Interviewer: The target is a nucleotidyltransferase-like protein from Marinimicrobium.

Target sequence: MTNNDLDRLSAHLANRFPELEICALIGSRARGDAHPDSDWDFAIQWVKAPNDTWSTLTQTETLRLDLANWLSVPAEAIDLVELPTAGLAMRAAVAEEGLPLITRLPWFHFLSRTWRDLEEHYWNDVYAA

Starting minibinder sequence: SIKKLVLEYLKEMAERFEKKKPDSKPLKMILNLIEEVEKFDDSNDKLIQRFVTREFRKIFKEV

Computed backbone of the complex, before any changes:
């Protein structure tokens, strides 16, 4: 994906999804080793909605369909990883290789939290013995 | 800038390691990382992000 394409997608997402606080391109397309049939992988985080899993599911599926339309691919080609439920290995991969499309303070908080959890994992290994 | 936030974070991490494991290999690696991040231009947010995370995965041998 070119820088111009990234800027256009970022503007589109900011306009259409004001409650989307993190969206980063990840996977082979972020690494630059994708082929034309590769999936489009995104890591996402919504502004926290109180006690409503159904609203979160609806937002995520709406985003999937919107991204599929914007990219001109089937909805099945869009893979969304919700960062609040992701494991540490996935979060570390996103922090390392993710291309943020929304670059606000929540992105830095995700990075710093992930870095702190990597450190805490280290301390748990050292002291758990 | 993300550079400023990252440097503040790294310095706090170095302080934690200084208290718990002075003269340790991870502490030395964190201090070197601070020096390397200082070299990035303030506009290099993505490069800083990738560099710091990759180095932490090496230091901490993430799962």
């Amino acid at each position: 994906m070119t820088n111009n394409d990234l800027d256009r997608l970022s503007a589109h997402l900011a306009n259409r999804f004001p409650e989307l606080e993190i969206c980063a391109l990840i996977g082979s397309r972020a690494r630059g080793d994708a082929h034309p049939d590769s999936d489009w992988d995104f890591a996402i985080q919504w502004v926290k909605a109180p006690n409503d899993t159904w609203s979160t599911l609806t937002q995520t599926e709406t985003l999937r369909l919107d991204l599929a339309n914007w990219l001109s691919v089937p909805a099945e080609a869009i893979d969304l990883v919700e960062l609040p439920t992701a494991g540490l290995a996935m979060r570390a991969a996103v922090a390392e290789e993710g291309l943020p499309l929304i670059t606000r303070l929540p992105w830095f908080h995700f990075l710093s939290r992930t870095w702190r959890d990597l450190e805490e994992h280290y301390w748990n290994d050292v002291y758990a013995a | 800038s993300i550079k400023k936030l990252v440097l503040e974070y790294l310095k706090e991490m170095a302080e934690r390691f200084e208290k718990k494991k002075p003269d340790s290999k991870p502490l030395k690696m964190i201090l070197n990382l601070i020096e390397e991040v200082e070299k990035f231009d303030d506009s290099n947010d993505k490069l800083i992000q990738r560099f710091v995370t990759r180095e932490f995965r090496k230091i901490f041998k993430e799962v």

Designer: However plausible they seem, the structures and binding effects here are all computed, not measured.

Interviewer: Is it correct to say that the binder's Leu5→Ala mutant outperforms the starting design, our first template?

Designer: No, it is predicted to do far worse. Leu5, in the first helix, rests against the target's Phe108, whereas alanine only grazes Leu105, Phe108 and His109. The binder shifts, and despite new contacts elsewhere, its Val6, Tyr9 and Met13 each lose an interaction. Leucine's bulk probably helps seat this helix.

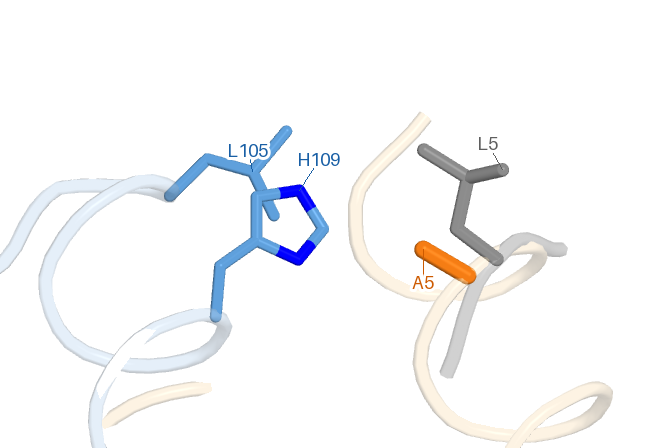
Leu5→Ala near target Leu105 and His109, with the old binder laid onto the new pose, the old side chain gray, the new one orange and target residues blue. These views use one predicted model apiece and draw its polar contacts as dashes; some don't hold up in repeat predictions, and the text doesn't count them.

Interviewer: Could Lys61→Leu boost binding?

Designer: Yes, the prediction is for stronger binding. Lys61, in the loop after the third helix, has no lasting contact with the target. Leucine settles against the target's Leu118 and His121, plausibly burying nonpolar surface that the charged lysine leaves unused. This mutant becomes the template.

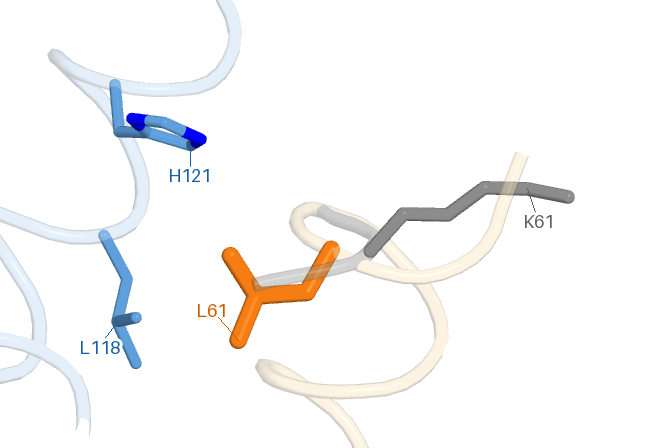
Lys61→Leu with target Leu118 and His121.

Interviewer: How does Asp45→Glu affect the favourability of binding?

Designer: It drops sharply in the prediction. Neither residue holds a contact with the target from this spot in the third helix, so the contacts don't explain the loss. We keep aspartate.

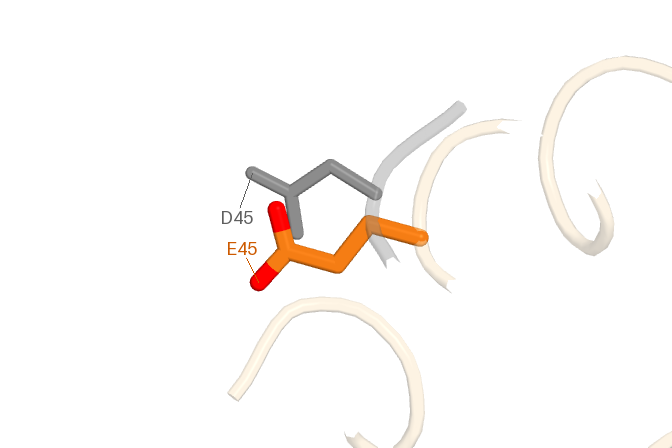
Asp45→Glu, with no target residue near enough to be drawn.

Interviewer: Does Gln49→Met outperform the template?

Designer: No, it is expected to fall far short. Gln49, in the third helix, hydrogen-bonds to the target's Trp107 and the backbone of Ala95 and Gly98. Methionine lies against Trp107, Phe108 and Leu111 but makes none of those bonds, and the binder's Thr53 also loses its bond to Ala95. A nonpolar side chain may be a poor match for these polar groups.

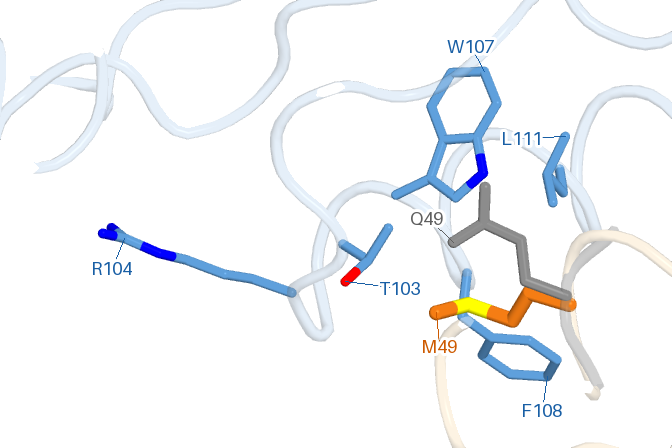
Gln49→Met with target Thr103, Arg104, Trp107, Phe108 and Leu111, the old binder laid onto the new pose.

Interviewer: Could Lys20→Arg strengthen binding?

Designer: No, predicted binding stays about level. Late in the first helix, either side chain leans on the target's Trp123. Both are long and positively charged, which seems to suit that aromatic ring equally well. The template keeps lysine.

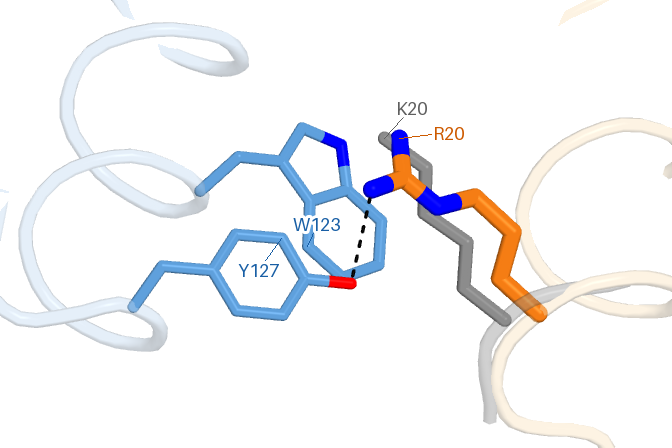
Lys20→Arg with target Trp123 and Tyr127.

Interviewer: What does Tyr9→Phe do to binding?

Designer: Computed binding becomes much less favourable. Tyr9, in the first helix, sits against the target's Ser112 and Trp115 and hydrogen-bonds to the backbone of Arg116. Phenylalanine touches all three but lacks the hydroxyl, and the bond disappears. That polar link probably matters, so tyrosine stays.

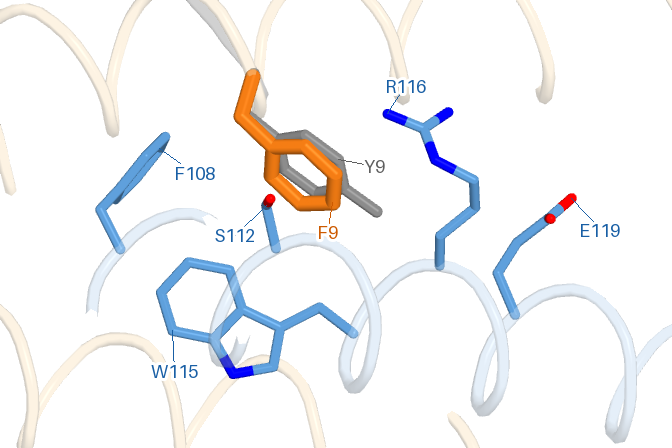
Tyr9→Phe with target Phe108, Ser112, Trp115, Arg116 and Glu119.

Interviewer: Is it fair to say that Phe17→Trp beats the template?

Designer: Yes, it is predicted to bind better. Phe17, in the first helix, meets the target's Glu119, Tyr122 and Trp123. Tryptophan keeps those contacts, reaches Tyr127 and adds a hydrogen bond to Glu119. Its larger ring and NH group appear to suit an aromatic patch with an acid beside it, even though the binder's Ile2 loses touch with target Phe108. The template now carries Trp17 and Leu61.

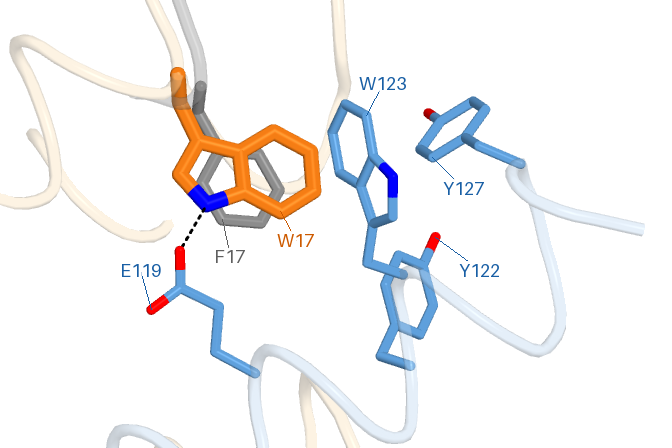
Phe17→Trp with target Glu119, Tyr122, Trp123 and Tyr127.

Interviewer: Could Met13→Val improve binding?

Designer: No, it is expected to stay much the same. Met13, a turn before Trp17, lies against the target's Glu119, which the shorter valine hardly reaches. That contact seems to contribute little. We retain methionine.

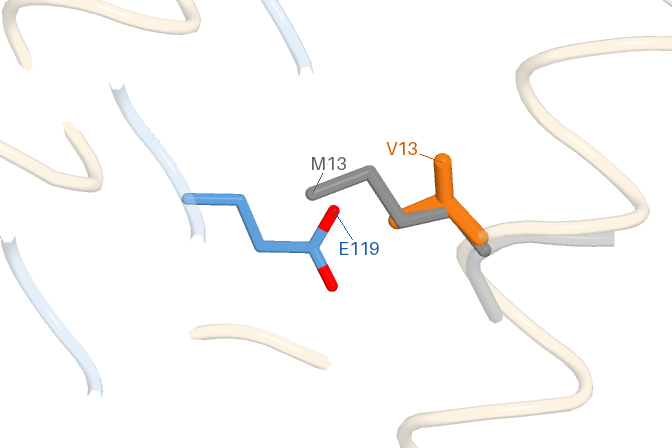
Met13→Val with target Glu119.

Interviewer: How is binding affected by Leu61→Arg?

Designer: Its predicted favourability falls steeply. Leucine's contact with the target's Leu118 goes, and arginine finds no stable partner. The binder's Val63 picks up target His121, but its Trp17 loses Tyr127. Arginine and the original lysine both trail leucine, suggesting that this spot prefers a nonpolar side chain to a long positive one.

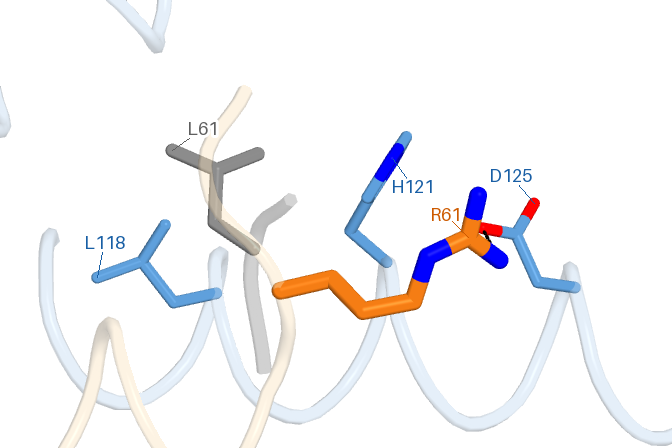
Leu61→Arg with target Leu118, His121 and Asp125.

Interviewer: Does the Pro26→Asp mutant do better than the template?

Designer: No, the two are predicted to be on par. Pro26, in the second helix, touches the target's Tyr122. Aspartate keeps that contact and hydrogen-bonds to both Tyr122 and Tyr127. The cost of drawing a charged group out of water may cancel what those bonds offer. Proline stays.

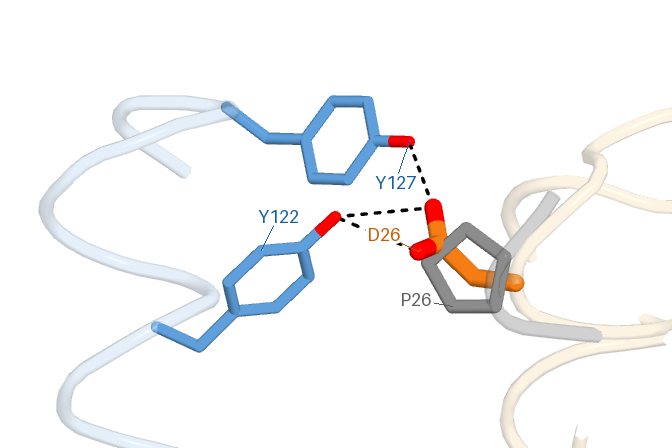
Pro26→Asp with target Tyr122 and Tyr127.

Interviewer: Could Arg57→Pro tighten binding?

Designer: No, the prediction is for much weaker binding. Arg57, in the third helix, rests on the target's Ala92 and forms a salt bridge with Glu96. Proline gives up both and touches Tyr122 instead. Contacts also rearrange along the first helix, where the binder's Trp17 loses target Glu119 and Tyr122. The missing charge pair is a likely cause, and proline may distort its helix as well.

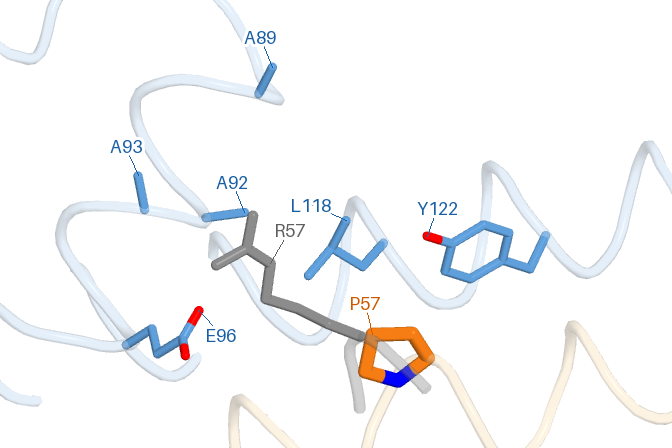
Arg57→Pro with target Ala89, Ala92, Ala93, Glu96, Leu118 and Tyr122.

Interviewer: What happens to the favourability of binding with Gln49→Glu?

Designer: It is essentially unchanged in the prediction. Glutamate keeps the contact with the target's Leu111 but loses glutamine's hydrogen bonds, and the binder's Thr53 again loses its bond to Ala95. Meanwhile, the binder's Arg50 gains one to the backbone of target Glu96, which may compensate. Lost bonds alone therefore can't explain the methionine result, and a polar side chain of glutamine's shape may be what counts. We keep Gln49.

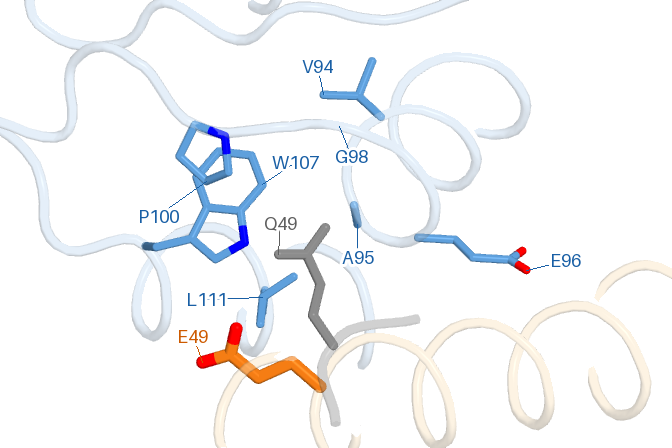
Gln49→Glu with target Val94, Ala95, Glu96, Gly98, Pro100, Trp107 and Leu111.

Interviewer: Is it correct that Phe60→Leu outperforms the template?

Designer: No, it is predicted to underperform by a wide margin. Phe60, at the end of the third helix, spans the target's Leu118, Glu119 and Tyr122, while leucine reaches only Leu118. The binder's Trp17 also loses target Tyr127, and its Pro26 loses Tyr122. The broad ring probably fills this space and supports the packing around it.

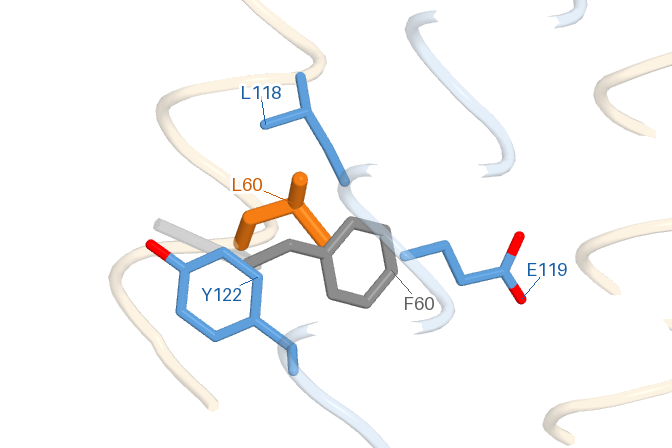
Phe60→Leu with target Leu118, Glu119 and Tyr122.

Interviewer: Could the Met13→Phe swap boost binding?

Designer: No, it is expected to reduce binding greatly. Phenylalanine touches the target's Glu119 as methionine does, but the binder's Trp17 and Lys21 lose target Tyr127, and its Lys20 loses Trp123. Since the smaller valine is tolerated, the likely trouble is a bulky ring nudging the end of the helix away from those aromatics.

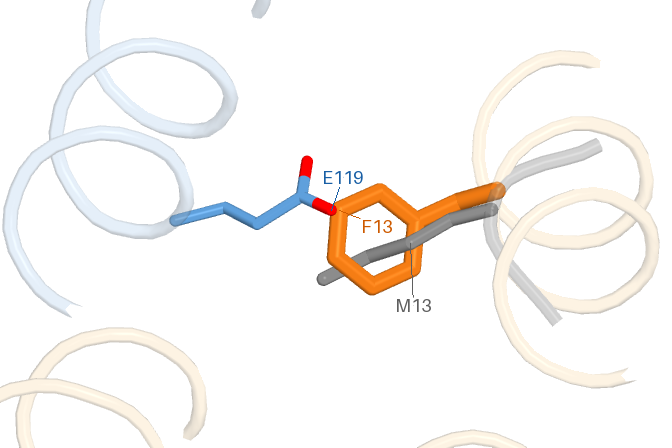
Met13→Phe with target Glu119.

Interviewer: How does binding respond to Leu5→Phe?

Designer: Its computed favourability goes down. Phenylalanine keeps leucine's contact with the target's Phe108 and adds Ser112 and Trp115, and the binder's Ile2 regains Phe108. Over on the third helix, though, Gln49 loses its hydrogen bond to target Trp107. The ring may fit less comfortably than leucine despite touching more.

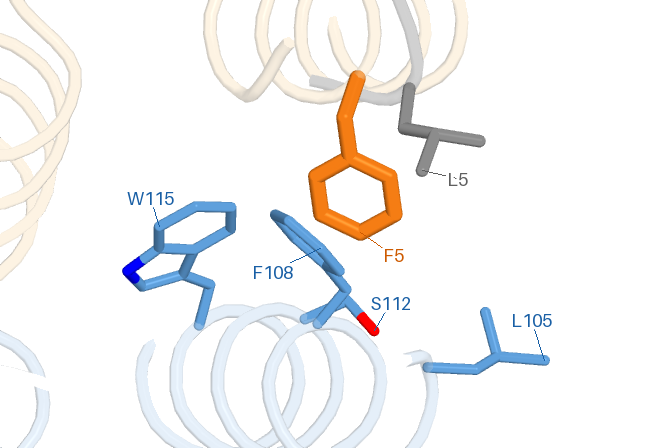
Leu5→Phe with target Leu105, Phe108, Ser112 and Trp115.

Interviewer: Does Tyr9→Ile come out ahead of the template?

Designer: No, it is predicted to bind less well. Isoleucine touches the target's Ser112, Trp115 and Arg116 but, like phenylalanine, cannot make tyrosine's bond to the Arg116 backbone. The binder's Trp17 also loses its packing against target Glu119. The setback is milder than with phenylalanine, perhaps because the binder's Ile2 and Leu5 gain nonpolar contacts.

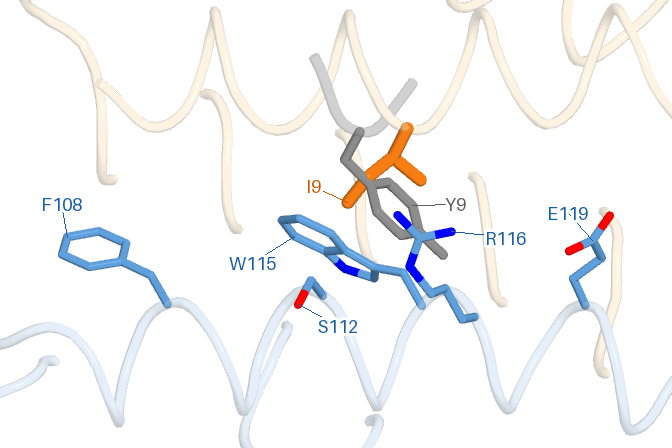
Tyr9→Ile with target Phe108, Ser112, Trp115, Arg116 and Glu119.

Interviewer: Could Leu5→Tyr enhance binding?

Designer: No, predicted binding weakens. Tyrosine touches and hydrogen-bonds to the target's Ser112 but gives up leucine's contact with Phe108, which the binder's Ile2 picks up. With alanine and both aromatics behind leucine, a medium-sized aliphatic side chain seems to fit best.

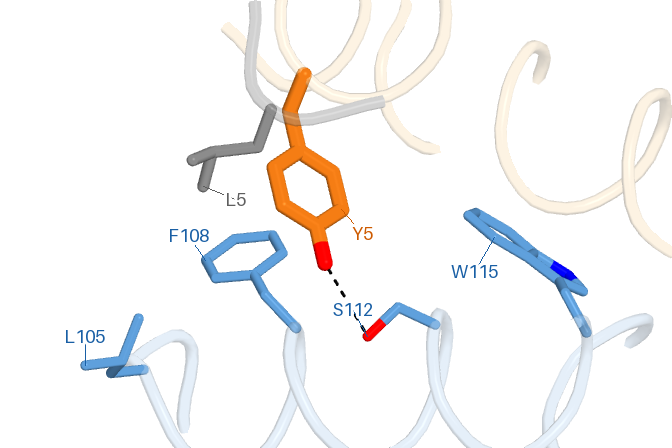
Leu5→Tyr with target Leu105, Phe108, Ser112 and Trp115.

Interviewer: How does Val52→Phe change the favourability of binding?

Designer: It goes down a great deal in the model. Both residues meet the target's Trp115 from the third helix. With phenylalanine, the binder's Ile2 and Leu5 gain contacts, but its Tyr9 loses target Ser112, Trp17 loses packing against Glu119, and Pro26 loses Tyr122. The extra bulk probably tilts the binder away from its earlier fit.

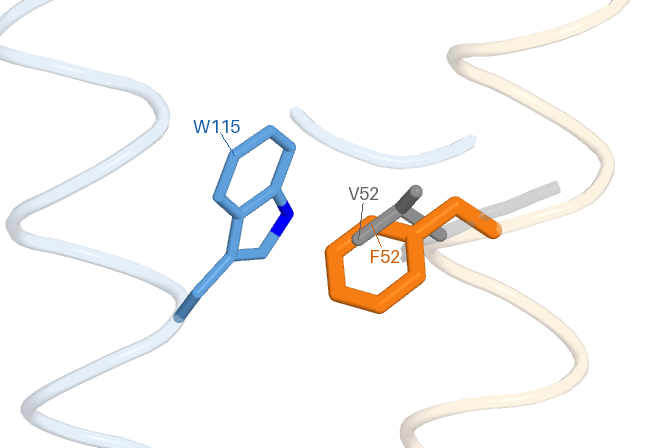
Val52→Phe with target Trp115.

Interviewer: Is it correct to say that Arg57→Asn improves on the template?

Designer: No, it is expected to bind far less well. Asparagine hydrogen-bonds to the target's Glu96 and the backbone of Ala92, but the salt bridge is gone. The binder's Gln49 also loses its bonds to the backbone of target Ala95 and Gly98. Asparagine and proline both lack arginine's reach and charge, which probably explains their shared result.

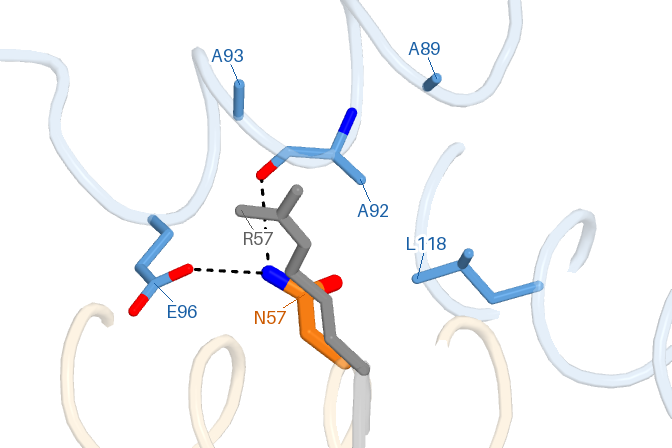
Arg57→Asn with target Ala89, Ala92, Ala93, Glu96 and Leu118.

Interviewer: Which design is best overall?

Designer: The template carrying Phe17→Trp/Lys61→Leu. It is predicted to bind better than the starting design, and its interface is modelled with confidence.

Final sequence: SIKKLVLEYLKEMAERWEKKKPDSKPLKMILNLIEEVEKFDDSNDKLIQRFVTREFRKIFLEV

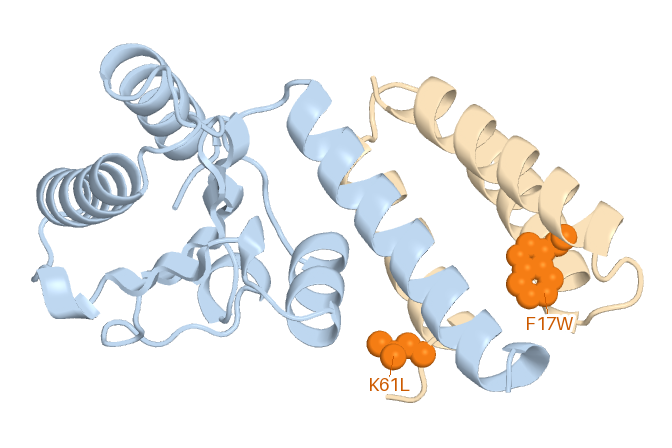
The final complex, with the target pale blue, the binder pale orange and the side chains that differ from the start as orange spheres.

Interviewer: What does this target want from a binder?

Designer: The predictions favour closely fitted nonpolar packing from the first and third helices, held by a few polar links. On the first helix, that means Leu5 against the target's Phe108, Tyr9 bonding to the backbone of target Arg116, and Trp17 meeting the target's Glu119 and the aromatics beyond it. On the third, they favour glutamine or glutamate at 49, a compact Val52 against target Trp115, Arg57 paired with target Glu96, and the ring of Phe60 across target Leu118 and Tyr122. Leu61 extends that packing from the loop.

There is some latitude in the binder, for valine at 13, arginine at 20 or aspartate at 26, though none brings a predicted gain. The predictions argue against aromatic rings at 5, 13 and 52, smaller side chains at 5 and 60, methionine at 49, positive charge at 61, and losing the hydroxyl at 9 or the charge at 57. They also favour leaving Asp45 alone, although it has no lasting contact with the target. Extra contacts or hydrogen bonds are not enough in themselves, so a swap has to be judged by how the whole interface fits afterwards.